# Designing a minibinder for a bacterial cupin

The target is a cupin type-2 domain-containing protein from Phycisphaerae bacterium SM23_33.

Target sequence: MTEAAAAEADQHVPGREKGRPRMLCRRYDQGPRLDVAGLNQIVVILDRSETARTEVALNTWRAGLLGPPHKHDQKEQTFFITAGRGWVVVGDEKREVRHGDVVFVPAGVEHQTIAAPEADLQYLLYNAFLSQEKEGHKTFAEHIEKVKAIRRAQADRAAGKGP

The starting binder has 86 residues and three helices: MTREELKKWSTKLKSYLSALIDKASKEVVKRDFDPELFEIRQKLNKALALVYIAGGVPLSDEDYEKILKKMEEAAEELREKFKKFQ

Folding the sequences together gives this model.
Amino acid sequence: MTEAAAAEADQHVPGREKGRPRMLCRRYDQGPRLDVAGLNQIVVILDRSETARTEVALNTWRAGLLGPPHKHDQKEQTFFITAGRGWVVVGDEKREVRHGDVVFVPAGVEHQTIAAPEADLQYLLYNAFLSQEKEGHKTFAEHIEKVKAIRRAQADRAAGKGP
Amino acid sequence: MTREELKKWSTKLKSYLSALIDKASKEVVKRDFDPELFEIRQKLNKALALVYIAGGVPLSDEDYEKILKKMEEAAEELREKFKKFQ
Repeated sequence: MTEAAAAEADQHVPGREKGRPRMLCRRYDQGPRLDVAGLNQIVVILDRSETARTEVALNTWRAGLLGPPHKHDQKEQTFFITAGRGWVVVGDEKREVRHGDVVFVPAGVEHQTIAAPEADLQYLLYNAFLSQEKEGHKTFAEHIEKVKAIRRAQADRAAGKGP
Repeated sequence: MTREELKKWSTKLKSYLSALIDKASKEVVKRDFDPELFEIRQKLNKALALVYIAGGVPLSDEDYEKILKKMEEAAEELREKFKKFQ
């Protein structure tokens, strides 16, 4: 959508302009939906382009799956478990989690979530970036395209097509 | 194989891997995340993830078939390794 007329309106982008801040309020299940190569689905609630340092998304993993172990040097992550149960491993700490639990993951610490096999694991993902710099990606969708490319490369390697 | 046959195979393989992961996950908790067993569970999850990825990205039927075959072979190898914990 191009909004050339909207560019001249009294429109505030949070964290980017002087002027009166504006509230953003959205239902957690009605934002853009991004399928991430068949493994999980993300609903973008607050996009990185709309804030100085944060993003919020609903992430749903298929039952029994886990994300690979990974870490993020540039952000802290907080997971608010909204459905299902499973386990989290943060560094050498591990704990069973279920609906209502909140898990904080410090920047730079390797972590992994593991969905229990009987139901999808769903959580609100709250990312707090340590810097206002938006190197790497400016929107959640842009980030997800990079993840999909990584997963496509994994499939190619598994089929014997890649380095 | 036809794309329909590959999808049916994929569904069967997902069910098989999911069942193995369920058993392994319960045993991992029982054994306080035994490192060897946890590694087996991790590899089962990677195989299942690749089956899902293969169905979710644009692939030729030939490439899809190769992935399903490799993941089925990996599942059988991992099931054998898992037997010592049962």

The site spans target strands bearing Leu39, Trp87 and Ile114, loops bearing Leu65, Leu66 and Pro117, and a helical stretch around Arg151 to Ala159. All structures and binding effects here are model predictions and should not be taken as experimental findings.

Each round replaces binder residues in the running best, and replacements carry forward only if the variant comes out ahead.

## Round 1: Ala49 to Phe, Leu50 to His, Asp63 to Ile

Problem: Do these replacements increase binding, decrease it or leave it unchanged?

Solution: Predicted binding decreases, and no reliable pose emerges. In the starting design, Ala49 sits against target Leu39, Leu50 meets target Gln154 and Ala158, and Asp63 forms a salt bridge with target Lys161. Phenylalanine may crowd its position, and isoleucine cannot pair with a charge.

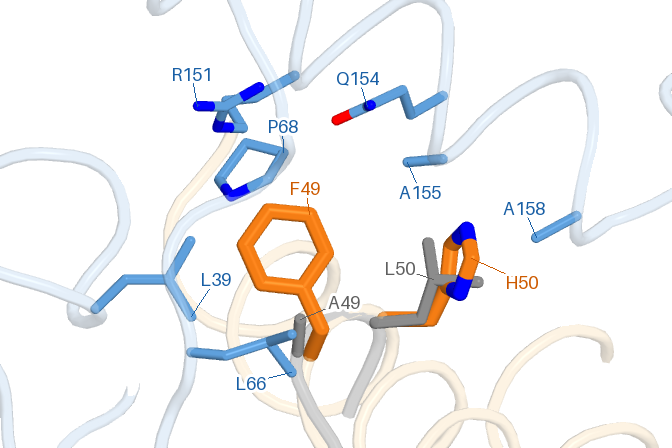
Ala49 to Phe and Leu50 to His near target Leu39, Gln154 and Ala158, with old side chains gray, new ones orange and target residues blue. In every panel, a dashed line is a polar contact in that particular model; the discussion ignores those that don't recur across predictions.

## Round 2: Asn45 to Val, Val57 to Ala, Asp63 to Asn

Problem: Is this combination favourable or unfavourable?

Solution: It is predicted to be unfavourable, with the binder's placement uncertain. Asn45, in helix 2, hydrogen-bonds to the backbone of target Leu66, which valine's side chain cannot do. Alanine offers target Arg152 less surface, and asparagine removes the charge facing target Lys161. Any of these could contribute.

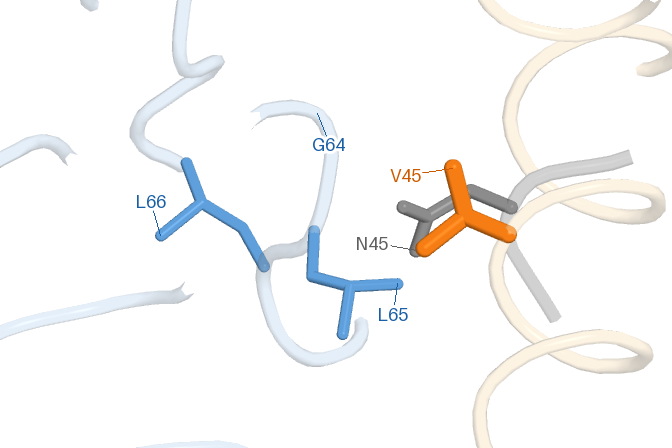
Asn45 to Val beside target Gly64, Leu65 and Leu66.

## Round 3: Phe33 to Leu, Leu50 to Tyr

Problem: Is binding preserved in this variant?

Solution: No, predicted binding is reduced, and the pose is unresolved. Phe33, in a binder loop, rests on target Trp87 and Lys94, where leucine may be a poor substitute for a flat ring. Tyrosine also adds bulk facing the target helix.

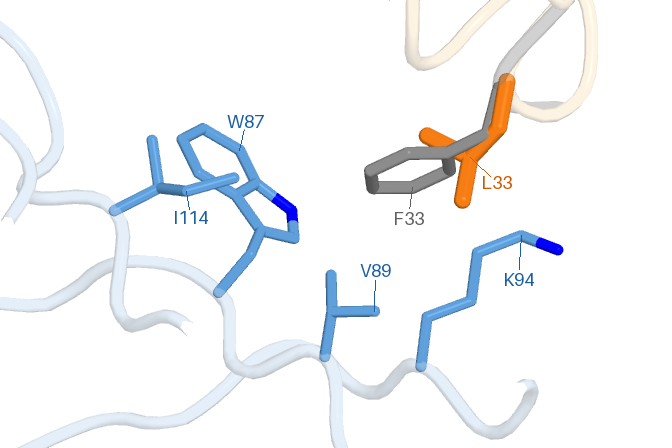
Phe33 to Leu, laid onto the earlier design's pose, near target Trp87, Lys94 and Ile114.

## Round 4: Arg41 to Leu, Leu48 to Tyr, Asp63 to Glu

Problem: What do these replacements do to binding?

Solution: They greatly strengthen predicted binding, and all three enter the running best. Arg41 only grazed the target, whereas Leu41 lies against target Leu66. Position 48 leaves target Leu65 for Gly38 and Leu39, and its new hydroxyl group allows a hydrogen bond to target Arg62. Glu63 keeps the salt bridge to target Lys161.

Nearby, binder Ile21 picks up target Leu65, Phe33 adds target Ile114, and Tyr52 moves toward target Asp35. Better nonpolar packing plausibly helps, but no replacement can be credited alone.

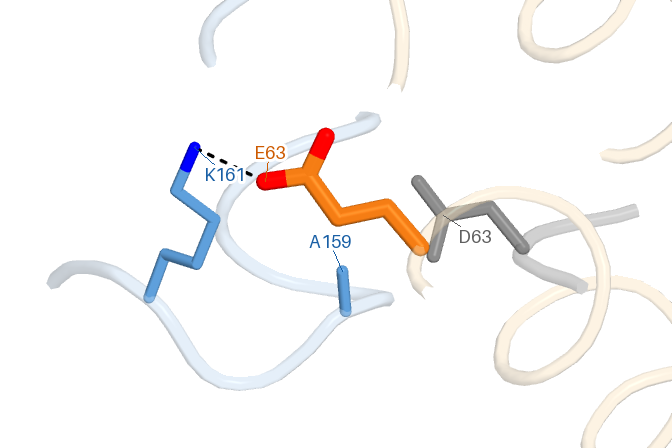
Asp63 to Glu beside target Ala159 and Lys161.

## Round 5: Ser18 to Tyr, Ile21 to Phe, Gln42 to Thr

Problem: Suppose these enter the binder. What happens to binding?

Solution: It is expected to weaken sharply, with no dependable pose. Ser18 hardly reaches target Arg62, while Ile21 and Gln42 cover target Leu65 and Leu66. Two new rings on helix 1 may crowd this loop, and threonine may be too short to reach it.

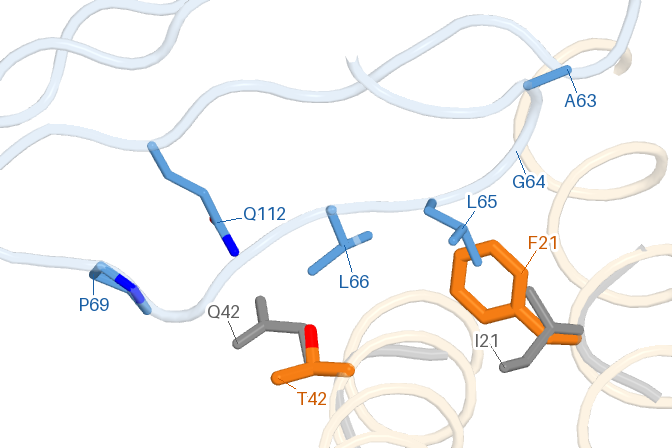
Ile21 to Phe and Gln42 to Thr, laid onto the earlier design's pose, near target Leu65, Leu66 and Gln112.

## Round 6: Phe38 to Val, Tyr48 to Leu

Problem: Should we worry that this pair harms binding?

Solution: Yes, binding is predicted to worsen greatly. Val38 loses the contact phenylalanine made with target Ile114. Leu48 gives up target Gly38, Leu39 and the hydrogen bond to Arg62. Binder Tyr52 switches its hydrogen bond from target Asp35 to Arg62. Both smaller side chains seem to leave gaps.

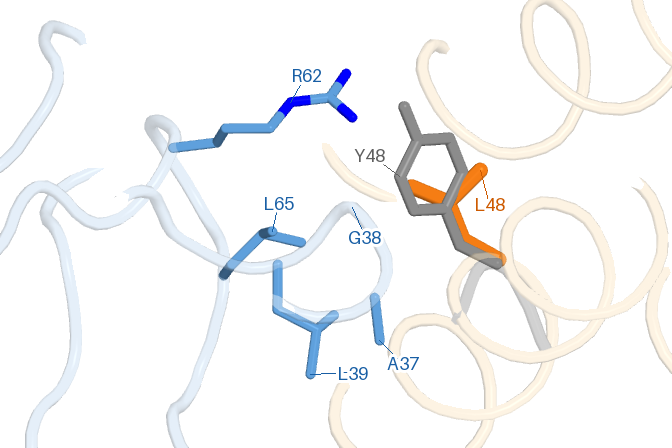
Tyr48 to Leu near target Gly38, Leu39 and Arg62.

## Round 7: Phe33 to Trp, Asn45 to Tyr, Tyr48 to Asp

Problem: Is binding increased, decreased or unchanged?

Solution: It is greatly decreased in the prediction, which settles on no pose. Tryptophan and tyrosine may be too large for the places Phe33 and Asn45 occupy, by target Trp87 and Leu66 respectively. Aspartate removes the ring covering target Gly38 and Leu39.

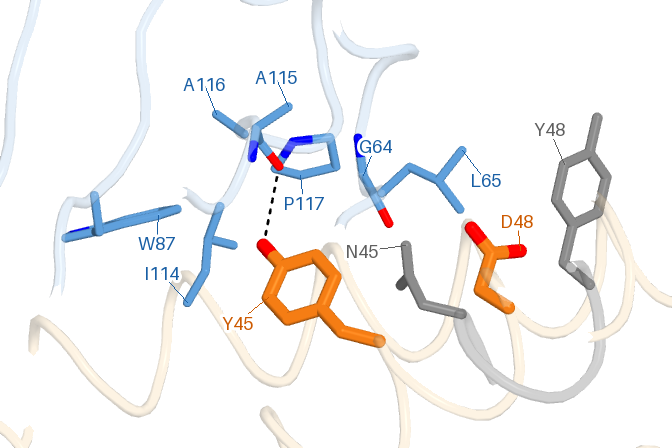
Asn45 to Tyr and Tyr48 to Asp, with target Leu65, Trp87 and Ile114.

## Round 8: Phe33 to Lys, Gln42 to Gly, Val57 to Thr

Problem: Are these replacements favourable or unfavourable?

Solution: They are computed to be strongly unfavourable, and placement is unreliable. Lysine trades a ring for a positive charge where Phe33 meets target Lys94. Glycine removes the side chain touching target Leu66 and may loosen helix 2, while threonine adds polarity by target Arg152.

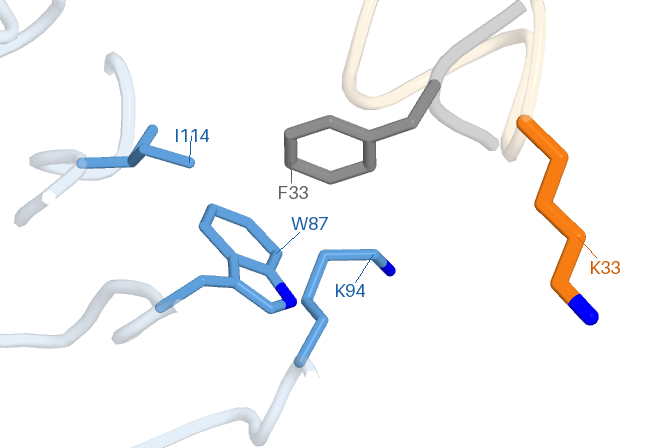
Phe33 to Lys, laid onto the earlier design's pose, near target Trp87, Lys94 and Ile114.

## Round 9: Val29 to Pro, Leu41 to Met, Tyr52 to Trp

Problem: Does this variant preserve binding?

Solution: No, modelled binding falls, and the binder shifts. Pro29 loses valine's contacts with target Trp87 and Pro117, perhaps by distorting helix 1. Met41 meets target Trp87 instead of Leu66. Trp52 lies on target Leu39, Arg62 and Leu65, giving up tyrosine's hydrogen bond to Asp35. The new contacts apparently fail to compensate.

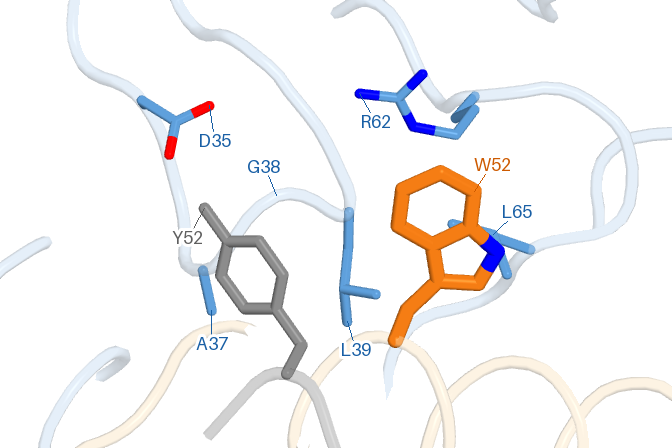
Tyr52 to Trp among target Asp35, Leu39, Arg62 and Leu65.

## Round 10: Ala49 to Val, Ile67 to Val

Problem: What does this pair do to binding?

Solution: It weakens predicted binding. Position 49 still touches target Leu39, so its contacts reveal no cost. In helix 3, Val67 keeps target Ala158 and Ala159 but loses Ala155. Alanines protrude so little that isoleucine's extra carbon may matter.

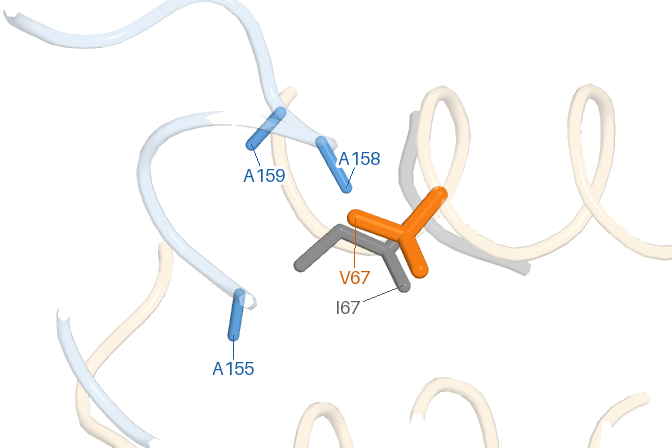
Ile67 to Val facing target Ala155, Ala158 and Ala159.

## Round 11: Phe38 to Gln, Tyr52 to Leu, Lys70 to Leu

Problem: Suppose we make these replacements. How does binding respond?

Solution: It is expected to fall steeply, leaving no trustworthy pose. Glutamine puts a polar group where Phe38 covers target Ile114. Neither leucine can replace the side-chain hydrogen bonds from Tyr52 to target Asp35 and from Lys70 to the backbone of target Ala158.

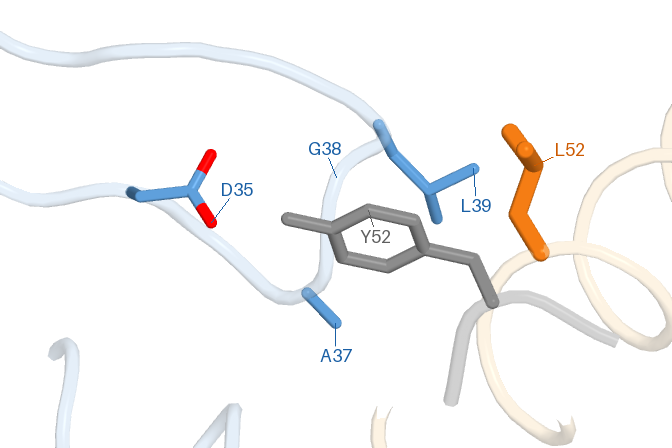
Tyr52 to Leu near target Asp35, Ala37, Gly38 and Leu39.

## Round 12: Gln42 to Trp, Leu59 to Lys, Lys66 to Ala

Problem: Is there reason to fear for binding here?

Solution: Yes, it is predicted to become much worse. Trp42 spreads across target Leu66 to Pro69, and Lys59 trades packing on target Ala155 for a salt bridge with Asp156. However, Ala66 loses lysine's hydrogen bond to the backbone of target Ala159, and binder Lys70 loses its own to target Ala158. A loosened helix 3 may outweigh the gains.

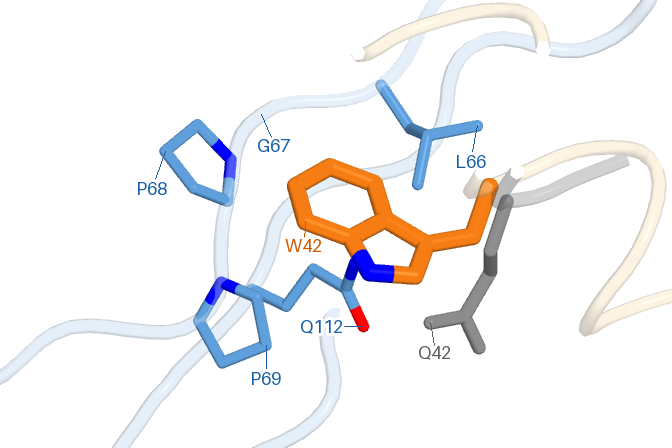
Gln42 to Trp beside target Leu66, Gly67, Pro68 and Pro69.

## Round 13: Asn45 to Ile, Ile53 to Gln, Ile67 to Ala

Problem: Does binding rise, fall or hold?

Solution: Predicted binding falls greatly, and the pose is uncertain. Isoleucine cannot supply Asn45's hydrogen bond to target Leu66. Glutamine puts polarity where Ile53 meets target Ala37 and Arg151, and Ala67 probably falls short of the target's helical alanines.

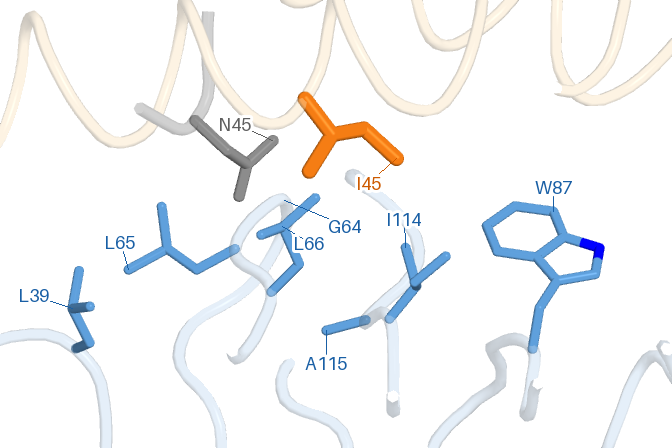
Asn45 to Ile near target Leu39, Leu65 and Leu66.

## Round 14: Phe33 to Lys, Asn45 to Leu, Leu50 to Val

Problem: Is this set favourable or unfavourable?

Solution: The prediction is strongly unfavourable, with no convincing placement. Leucine resembles asparagine in size but lacks the amide that bonds to the target loop. The ring against target Trp87 also disappears, and valine shortens the reach toward target Gln154, so the cause cannot be isolated.

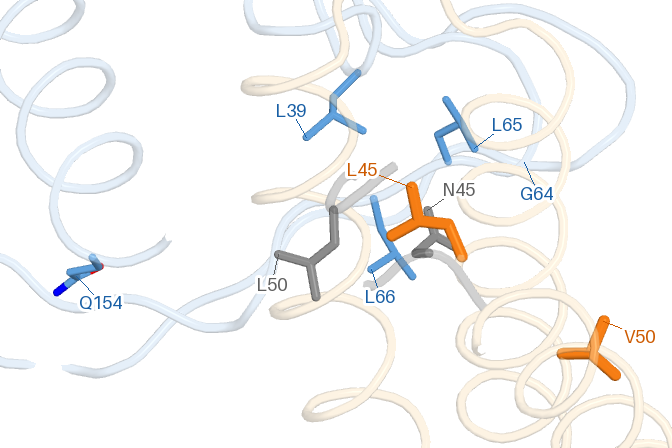
Asn45 to Leu and Leu50 to Val, with target Leu65, Leu66 and Gln154.

## Round 15: Tyr52 to Leu, Leu59 to Asp, Lys70 to His

Problem: Is binding preserved with these replacements?

Solution: No, it is predicted to drop greatly, and the binder moves. Leu52 touches target Ala37, Gly38 and Leu39 but loses the hydrogen bond to Asp35. His70 loses the bond to target Ala158. Asp59 leaves target Ala155 for a salt bridge with Arg152, which seems insufficient compensation.

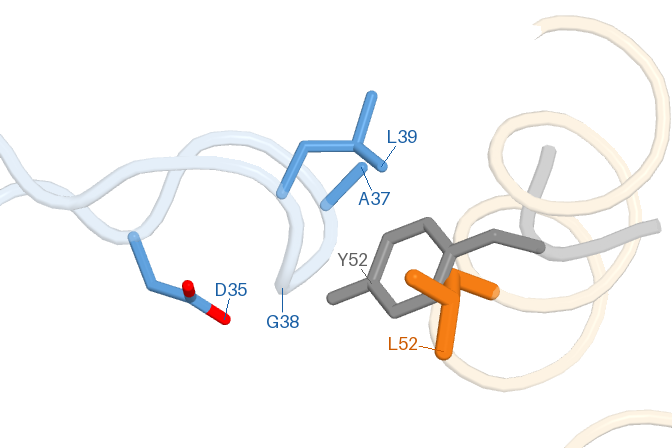
Tyr52 to Leu beside target Asp35, Ala37, Gly38 and Leu39.

## Round 16: Val29 to Ala, Leu59 to Gly, Ile67 to Met

Problem: What does this combination do to binding?

Solution: It greatly weakens modelled binding, and no clear pose appears. Alanine offers less surface to target Trp87 and Pro117, and glycine leaves no side chain for target Ala155. Flexible methionine may fit the target's alanines less well than isoleucine.

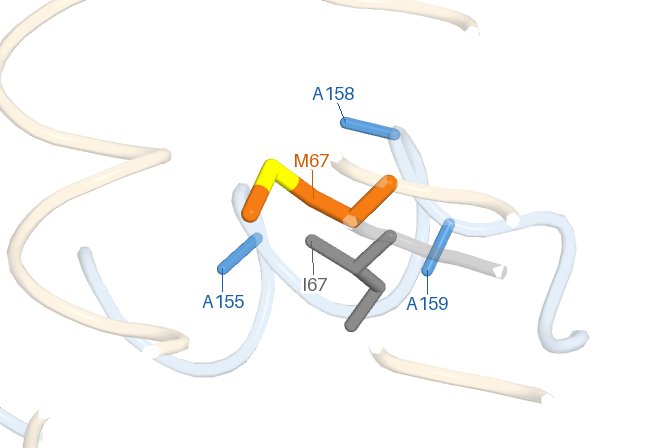
Ile67 to Met with target Ala155, Ala158 and Ala159.

## Round 17: Leu50 to Tyr, Lys70 to Arg

Problem: Suppose both are introduced. What becomes of binding?

Solution: It is expected to weaken greatly. Yet Tyr50 still meets target Gln154, and Arg70 keeps the backbone hydrogen bond to target Ala158. Farther away, binder Tyr52 loses its bond to target Asp35. That may contribute, but the contacts do not explain so large a drop.

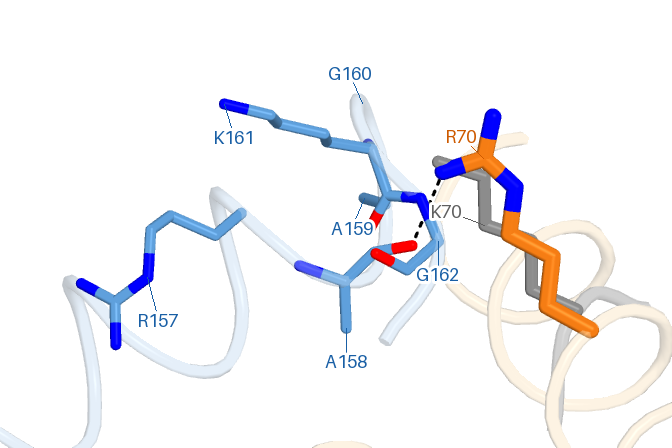
Lys70 to Arg near target Ala158, Ala159 and Gly162.

## Round 18: Asp22 to His, Gly56 to Glu

Problem: Should we worry that these damage binding?

Solution: No, they are predicted to enhance it, and both are kept. Asp22 only brushed target Pro117, whereas histidine lies against it, plausibly helped by its ring. Gly56 had no steady contact, and Glu56 sits near target Asp35, a like charge that should repel. Glutamate might instead help by stabilising helix 2, but the two effects are not separated.

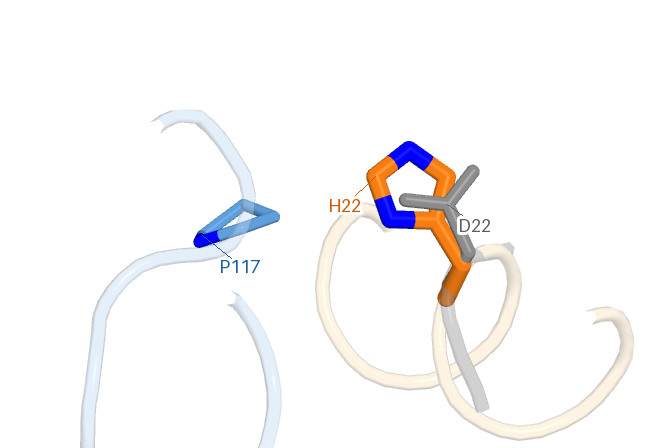
Asp22 to His beside target Pro117.

## The resulting design

The overall best is the round 18 design, which combines Asp22 to His, Arg41 to Leu, Leu48 to Tyr, Gly56 to Glu and Asp63 to Glu. It is predicted to bind far better than the start, and its interface is modelled with confidence.

Final sequence: MTREELKKWSTKLKSYLSALIHKASKEVVKRDFDPELFEILQKLNKAYALVYIAGEVPLSDEEYEKILKKMEEAAEELREKFKKFQ

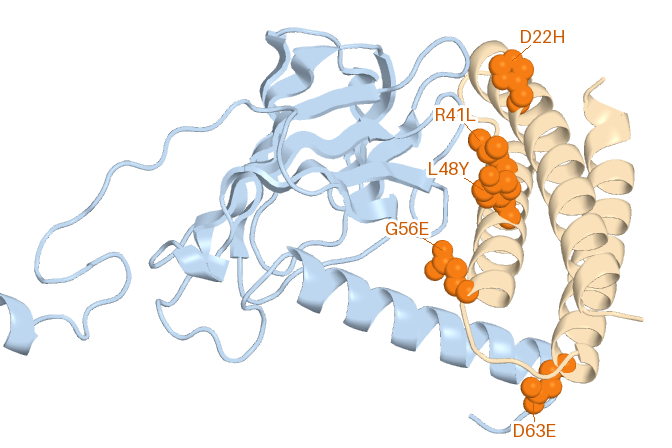
The whole final complex, with the target pale blue, the binder pale orange and side chains that differ from the start as orange spheres.

## What this target wants from a binder

The predictions favor nonpolar cover on the target's strands and loops: binder Val29 and Phe33 on target Trp87, Phe38 on target Ile114, and Ile21 and Leu41 on target Leu65 and Leu66. They also favor His22 against target Pro117, a small Ala49 against target Leu39, and Tyr48 over target Gly38, although that tyrosine's hydrogen bond to target Arg62 is absent from the final model.

Among polar contacts, they favor binder Asn45 bonding to the backbone of target Leu66, and Tyr52 to target Asp35. Along the target helix and just beyond, they favor aliphatic Leu50, Ile53, Val57 and Ile67, Lys70 bonding to the backbone of target Ala158, and an acid at binder position 63 for target Lys161.

They discourage shrinking the aromatic side chains, removing those hydrogen bonds, or trading Leu59 for a charge, even when a salt bridge results. Because every round combines replacements, these preferences remain inferences about individual positions.